Side-chain swaps in a minibinder against bacterial cytochrome c

The target is a bacterial cytochrome c: MMKRFLLAVTILTGLSMATEHKVTYPKEYRTWTHVKSMVINDAHSLSDPFEGMHHIYANTKAMDGLKKQDYKNGATFVFDLLSAERSKEATVEGERKFVGVMEYNNTKYPKTGNWGFEAFAGDSTDKRVVKDSGVSCFQCHVAVEKKSYVFSEYRK

The starting design is a 91-residue minibinder: SNLSPEDQEEADKNIIKFLMAFFKVYNGMEPEESLKKLAKYFRRILKIIDGIDMDLDGYSLEEQLALAQQLIAAYPDHFKEAIRKYAPGMI

Co-folded model of the target and the binder:
């Protein structure tokens, strides 16, 4: 049986990191619908770089898309990641590490499943983390193509 | 999968760490350390799944990223299952 992995070093000509489309900073996202929270500890395989306490928020369009599995342009999810500061009696939020954003737009982001991916460092509204037009982010999100590339689920 | 439960769990963990290193390299986050991690997890995954021991040392950065993408494309079910196992709670 042929081995499944074939060494074929093909340089993708025309790979472009430049795009004219930028994901918008989600102003006032802390007023949006809270979807879910999770604490990722250092033993978790996602811990580098996602260790901490995160909250997911969705604007009205994103909540509608989550319920119907049909998103409209402008639907936006936020992944608000803070450090998790643990004591014997409580785990509390520390400093913000970054604000991750998924913005739906079927004319701006066709190469990444109609989702723009970005993250803003710390409390900044303009220090962008994502430099590859969301290609690496999308590599994970393809695993949930059947849910329009969104891991989050609606919770009453 | 023909992997033992122990090998499957080890592969799953290395797949997630590989994808995180891939993300960090593509976005210039600690690029030297992240590239070393990418190569380490690439090698482990390929050895666990198919018994191939391949070192990315000596390839250009562009070639290493292309090979990383080929690894993802070569084992789509392994990657999808690892992600579905570890990504609940993510955006």
């Amino acid at each position: 049986m042929m081995k499944r992995f074939l060494l074929a070093v093909t340089i993708l000509t025309g790979l472009s990191m430049a795009t004219e489309h930028k994901v918008t900073y989600p102003k006032e996202y802390r007023t949006w619908t809270h979807v879910k929270s999770m604490v990722i500890n250092d033993a978790h395989s996602l811990s580098d770089p996602f260790e901490g306490m995160h909250h997911i928020y969705a604007n009205t369009k994103a909540m509608d898309g989550l319920k119907k599995q049909d998103y409209k342009n402008g639907a936006t999810f936020v992944f608000d990641l803070l450090s998790a500061e643990r004591s014997k009696e409580a785990t509390v939020e520390g400093e913000r590490k970054f604000v991750g954003v998924m913005e739906y737009n079927n004319t701006k982001y066709p190469k990444t499943g109609n989702w723009g991916f970005e993250a803003f460092a710390g409390d900044s509204t303009d220090k962008r983390v994502v430099k590859d037009s969301g290609v690496s982010c999308f590599q994970c999100h393809v695993a949930v193509e059947k849910k329009s590339y969104v891991f989050s689920e609606y919770r009453k | 999968s023909n992997l033992s439960p122990e090998d499957q769990e080890e592969a799953d963990k290395n797949i997630i760490k590989f994808l995180m290193a891939f993300f960090k390299v593509y976005n210039g986050m600690e690029p030297e350390e992240s590239l070393k991690k990418l190569a380490k997890y690439f090698r482990r995954i390929l050895k666990i799944i198919d018994g191939i021991d391949m070192d990315l040392d000596g390839y250009s950065l562009e070639e290493q990223l292309a090979l990383a993408q080929q690894l993802i494309a070569a084992y789509p079910d392994h990657f999808k299952e690892a992600i579905r196992k570890y990504a609940p709670g993510m955006i």

Every structure and effect on binding below is a computed prediction, and none has been measured.

If the binder takes on Gln69Asp + Ile83Ala, it will likely engage the target better. Position 69, in helix 3, has no steady target contact before or after. In helix 4, Ile83 packs against the target's Cys140, Ala143 and Phe151, which alanine only grazes. Meanwhile, the binder's Arg84 settles against target Ala143, and its C-terminal Ile91 gains backbone hydrogen bonds to target Ser152, though Met20 and Tyr75 lose some packing. A smaller side chain may let helix 4 seat better, but neither swap is tested alone. Both are carried forward.

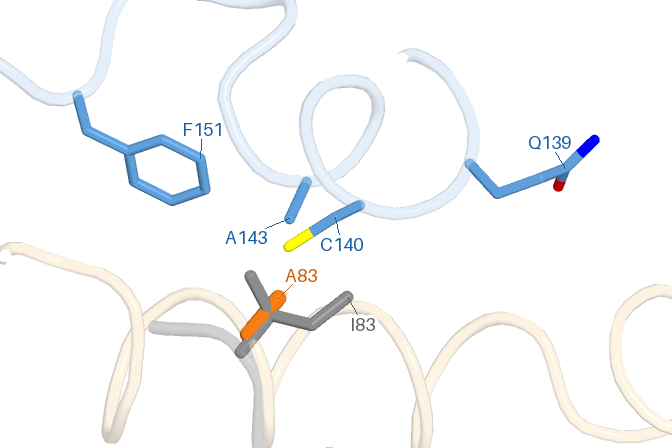
Ile83Ala beside target Gln139, Cys140, Ala143 and Phe151, with the old side chain gray, the new one orange and target residues blue. Each close-up shows one of several predicted models, with close polar atoms joined by dashes; the text follows the consensus of the predictions, so the two can differ.

The Lys80Glu mutant, modelled with the target, seems to bind about as well as the best design so far. Either side chain packs from helix 4 against the target's Ala143, with some reshuffling around the binder's C-terminus. Both residues have an aliphatic stem, which may matter more to an alanine neighbour than the charge at the tip. Lys80 stays.

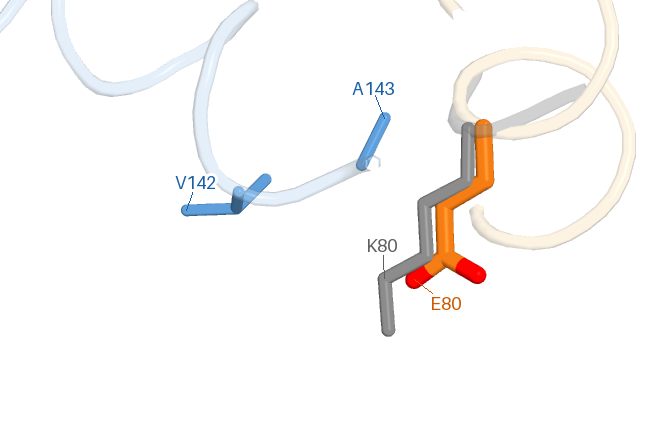
Lys80Glu with target Val142 and Ala143.

With Lys17Thr + Ile52Tyr, predicted affinity falls below that of the best design so far. Lys17, in helix 1, lies against the target's Ser45, which the shorter threonine hardly reaches. In a binder loop, Ile52 brushes target Lys3, while tyrosine finds no steady partner. The binder's Lys13 gains a backbone hydrogen bond to Ser45, apparently without compensating. Either swap could be responsible, and both are dropped.

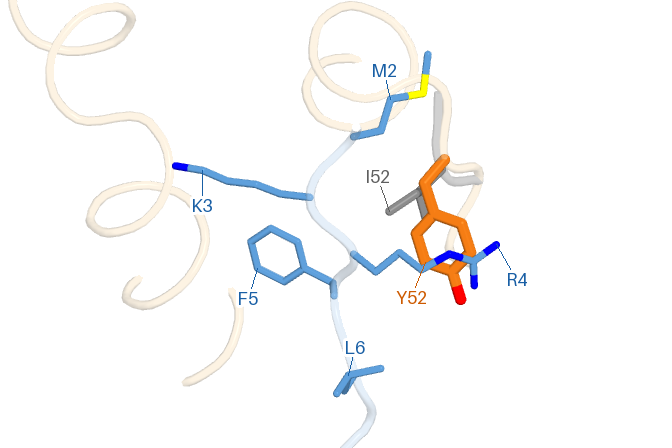
Ile52Tyr with target Met2, Lys3, Arg4, Phe5 and Leu6.

Per the model, Gly89Asp + Ile91Phe probably impairs recognition of the target. At the end of helix 4, Asp89 keeps glycine's backbone hydrogen bond to target His54, packs on Met38, and adds a salt bridge and a backbone hydrogen bond to Lys36. Phe91 retains isoleucine's packing on target Phe77, Val78, Phe79 and Met102 and extends to Ile56, Gly100 and Val101. However, it loses the hydrogen bonds to target Ser152, which now pairs with the binder's Met90. The added contacts may come at the price of strain, and neither swap is kept.

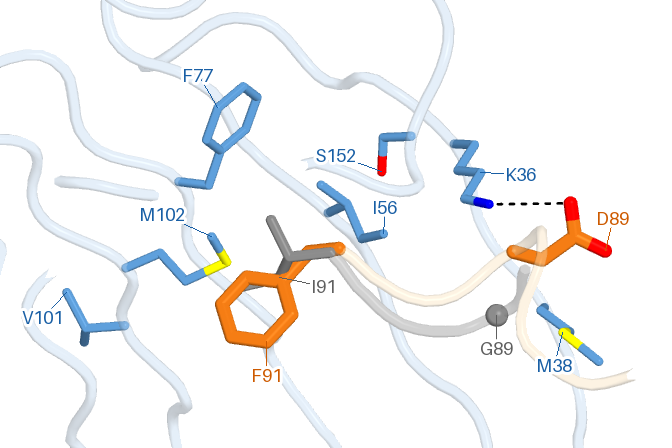
Ile91Phe and Gly89Asp with target Lys36, Met38, Ile56, Phe77, Val101, Met102 and Ser152.

Glu63Asp is expected to leave affinity as it is. This helix 3 position has no steady target contact with either residue, so shortening the side chain while keeping its charge presumably disturbs little. Glu63 remains.

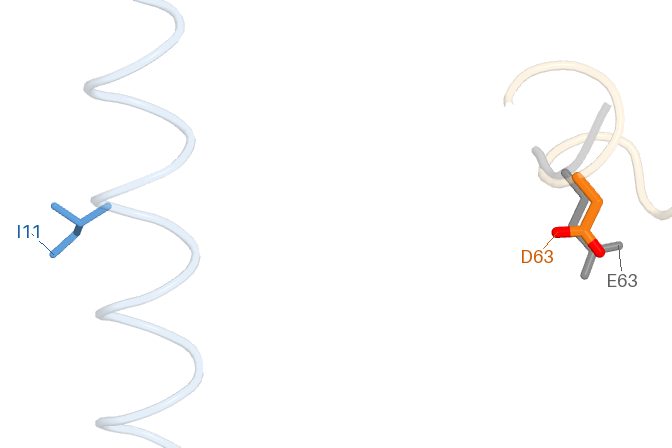
Glu63Asp with target Ile11.

If the binder takes on Lys17Ile + Lys24Arg, its hold on the target will likely weaken. Both positions are in helix 1. Ile17 still packs on the target's Ser45, and Arg24 keeps the salt bridge to Asp48 but gives up lysine's packing on Pro49. Farther away, the binder's Ile91 trades target Val78 for Ile56 and loses its hydrogen bonds to Ser152. Preserving a salt bridge evidently does not guarantee a harmless mutant, though the blame cannot be divided between the swaps. Both lysines stay.

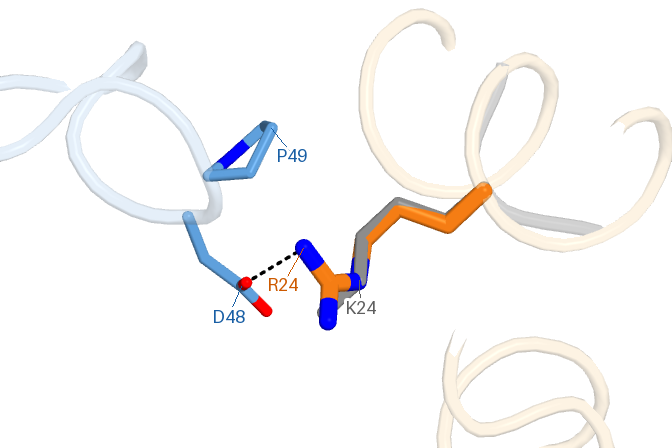
Lys24Arg with target Asp48 and Pro49.

In the modelled complex, Glu63His + Met90Lys looks like a far weaker binder. Position 63 still has no steady contact. Met90, in the binder's C-terminal loop, normally sits among the target's Leu46, Phe50, Phe79 and Phe151, and lysine holds on to none of them. The pose shifts, and the neighbouring Ile91 comes away from target Phe77, Val78 and Phe79. The cost of burying a charge in this hydrophobic pocket is the likeliest explanation, although Met90Lys is not tested alone. The mutant is discarded.

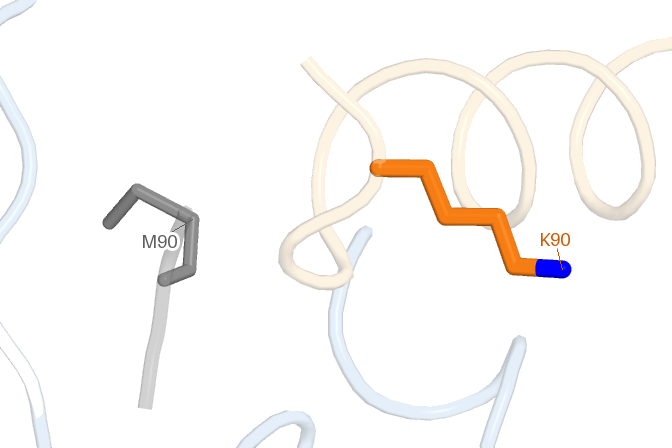
Met90Lys, with the old binder laid onto the new pose and no target residue close enough to draw.

With Gly89Thr alone, computed affinity drops relative to the best design so far. Threonine keeps the backbone hydrogen bond to target His54 and adds packing on Met38 and Ile40, so the contacts do not explain the loss. Glycine can adopt backbone angles that other residues resist, which may be needed where helix 4 gives way to the tail. That would also fit the earlier mutant containing Asp89. Gly89 is retained.

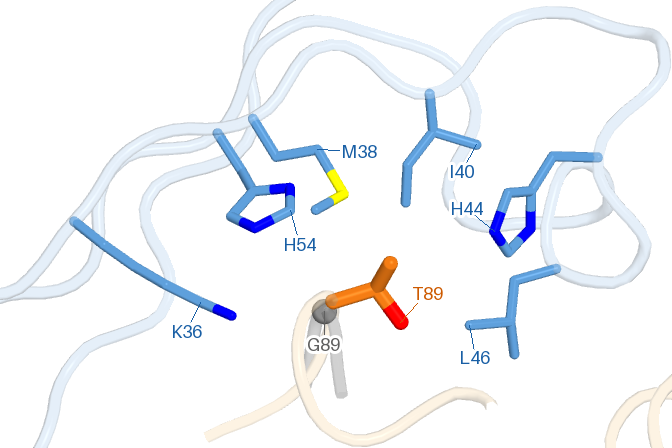
Gly89Thr with target Lys36, Met38, Ile40, His44, Leu46 and His54.

According to the model, Lys37Gln probably leaves recognition intact. Lys37 reaches from helix 2 to form a salt bridge with the target's Asp48, whereas neutral glutamine makes only glancing contact. The binder's Lys24 loses some packing on Asp48 but keeps its own salt bridge, which may be why the one from helix 2 is dispensable. The swap is not adopted.

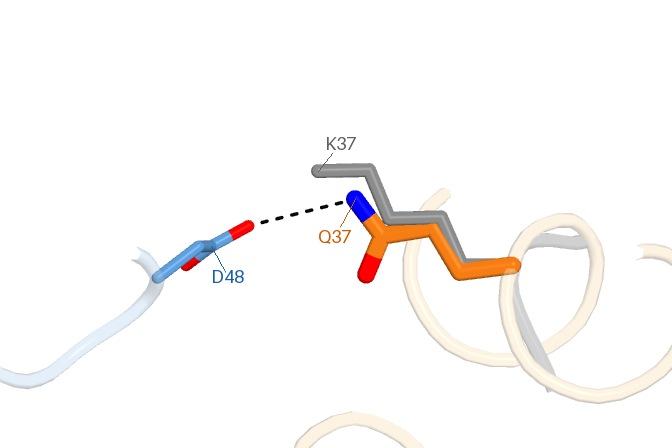
Lys37Gln with target Asp48.

Ile91Met is predicted to make no real difference to affinity. Methionine keeps the packing on target Phe77, Val78, Phe79 and Met102, adds Gly100 and Val101, and preserves the backbone hydrogen bonds to Phe151 and Ser152. Unlike phenylalanine, it is flexible, which may let it fit against these strands without disturbing the backbone pairing. The extra reach brings no clear benefit, so Ile91 stays.

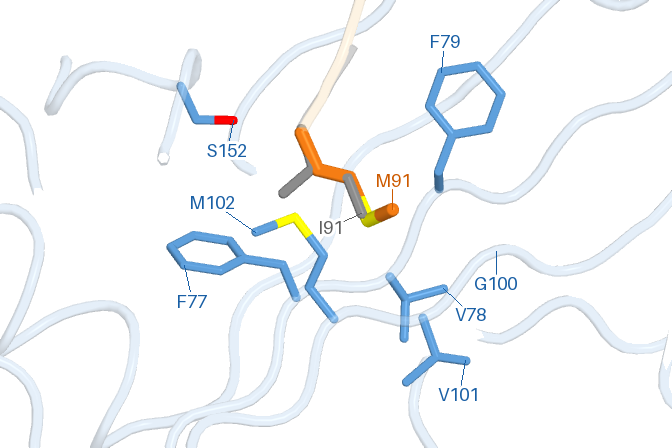
Ile91Met with target Phe77, Val78, Phe79, Gly100, Val101, Met102 and Ser152.

If the binder takes on Leu19Ala + Phe23Leu, its engagement will likely be preserved. In helix 1, position 19 goes from brushing the target's Gln139 to brushing Cys140. Phe23 packs on target Pro49, Ser136 and Cys137, of which leucine keeps only Ser136. The binder's Asn27 also loses its packing on target Val130, and Ile91 loses some backbone pairing with Ser152. Despite these losses, the aromatic ring seems inessential, at least alongside Ala19. The best design so far is unchanged.

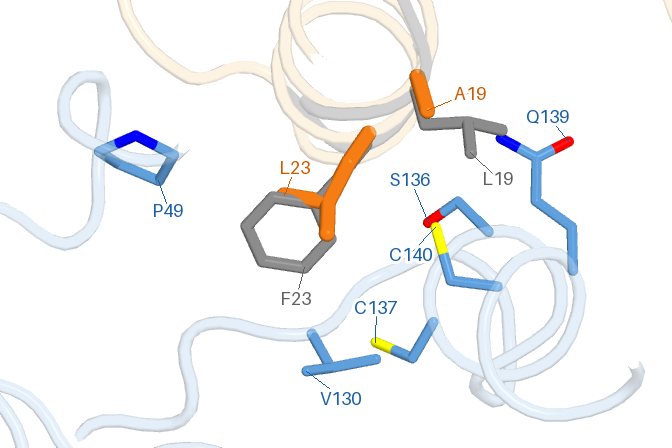
Phe23Leu and Leu19Ala with target Pro49, Val130, Ser136, Cys137, Gln139 and Cys140.

The Lys13Asn + Leu19Ile mutant appears to bind much more weakly in the model. Asn13 forms a hydrogen bond to the target's Ser45, which lysine only skims, and Ile19 grazes Cys140 in place of Gln139. Elsewhere, the binder's Ile72 leaves target Gln139, and Ile91 gains Ile56 but loses its hydrogen bonds to Ser152. The local contacts hardly account for so large a drop. Asparagine and the beta-branched isoleucine both suit helices less well than the residues they replace, so helix 1 may be unsettled. Neither swap is kept.

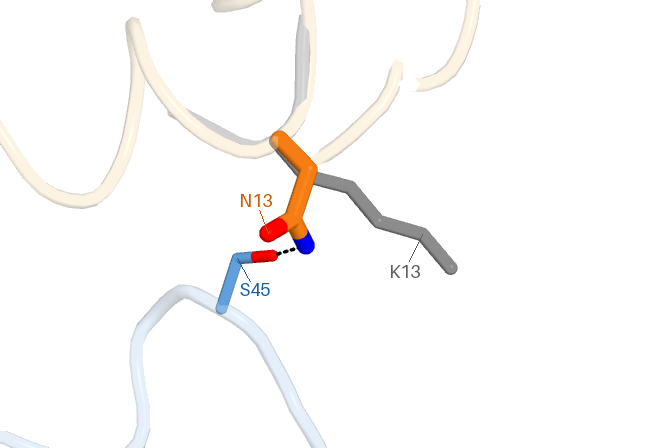
Lys13Asn with target Ser45.

With Asp50Glu, predicted affinity matches the best design so far. Asp50, in helix 2, makes scant contact with the target's Met2, while the longer glutamate forms a salt bridge with Arg4. Such a pair near the target's N-terminus may gain little over leaving both charges in water. Asp50 stays.

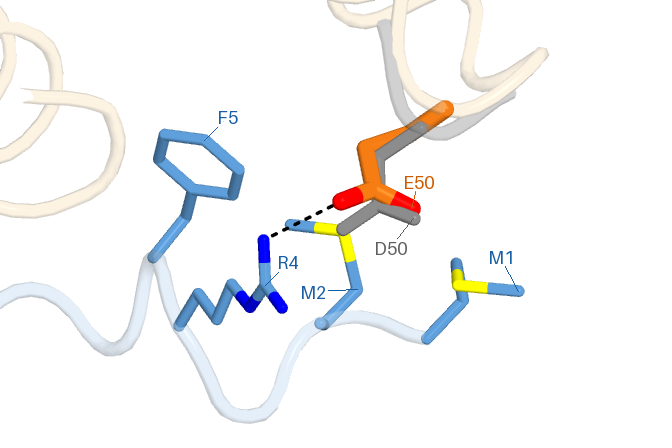
Asp50Glu with target Met1, Met2, Arg4 and Phe5.

Per the model, Tyr26Lys probably enhances recognition of the target. Tyr26, in helix 1, packs on the target's Asp132, and lysine lies against both Asp132 and Ser136. A flexible, positive side chain plausibly suits this acidic, polar patch, although no salt bridge appears. The binder's Tyr86 also gains packing and a hydrogen bond with target Ser45, and Met90 trades target Phe50 for Cys140. In exchange, binder Phe22 leaves Ser136 and Gly89 loses its hydrogen bond to His54. The swap is carried forward.

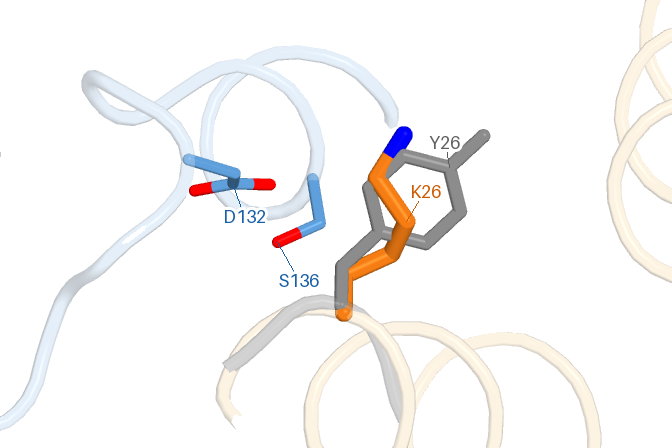
Tyr26Lys with target Asp132 and Ser136.

Ile52Asp, made on the design that now carries Lys26, is expected to leave affinity about the same. This loop position goes from grazing the target's Phe5 to packing on Met2. The binder's Met54 and Gln70 pick up Phe5, while Lys24 loses target Pro49. Tolerating a charge in place of a hydrophobic side chain suggests that Ile52 contributes little to the interface. The swap is not kept.

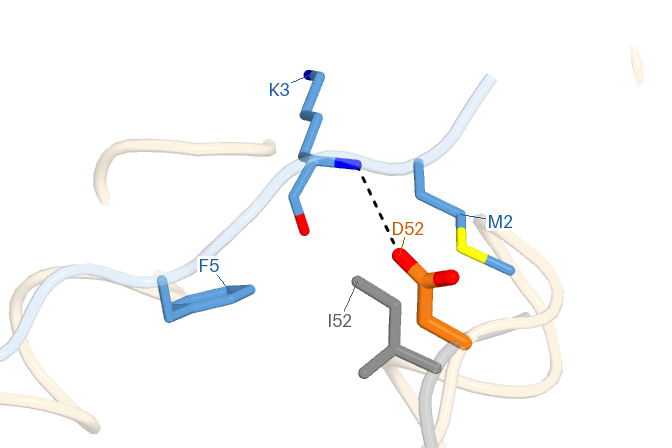
Ile52Asp with target Met2, Lys3 and Phe5.

The best design overall carries Tyr26Lys + Gln69Asp + Ile83Ala and is predicted, with a confidently modelled interface, to bind far better than the start: SNLSPEDQEEADKNIIKFLMAFFKVKNGMEPEESLKKLAKYFRRILKIIDGIDMDLDGYSLEEQLALADQLIAAYPDHFKEAARKYAPGMI

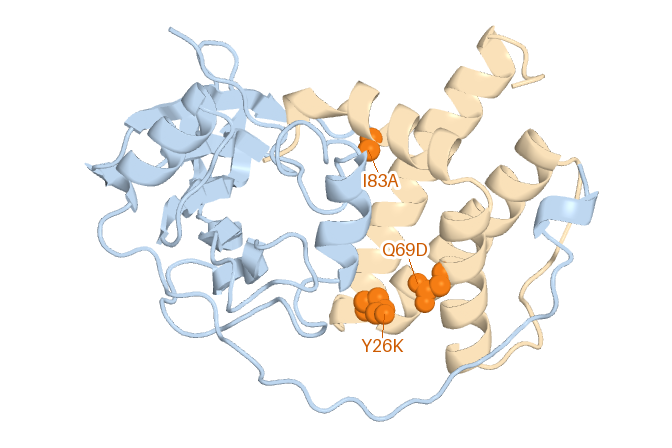
The whole final complex, with the target pale blue, the binder pale orange and side chains that differ from the start as orange spheres.

For this target, the predictions favor a hydrophobic C-terminal anchor. In the final design, the binder's Met90 sits against target Leu46, Cys140 and Phe151. Ile91, for which methionine also serves, packs on Ile56, Phe77, Val78, Phe79 and Met102 while its backbone pairs with Phe151 and Ser152. Glycine is preferred just before this anchor, at 89. Alanine at 83 is favored together with Asp69, which ends up hydrogen-bonded to target Gln139.

Along binder helix 1, the predictions favor lysine over tyrosine at 26, facing target Asp132 and Ser136. They also support keeping Lys17 against Ser45 and Lys24 against Asp48, though these are changed only in paired swaps. Other contacts persist without being tested: the binder's Ile16 and Met20 cover target Leu46, Asn27 hydrogen-bonds to Lys131, Asp132 and Ser136, and Phe42, Leu46, Leu71 and Tyr75 surround target Phe5. Binder positions 37, 50, 52, 63 and 80 each tolerate a swap with no predicted gain.

The predictions argue against threonine at 89 and, less directly because they come from paired swaps, against a charge at 90, Asp89 with Phe91, and Asn13 with Ile19. An extra contact or salt bridge is not enough in itself to improve predicted binding here.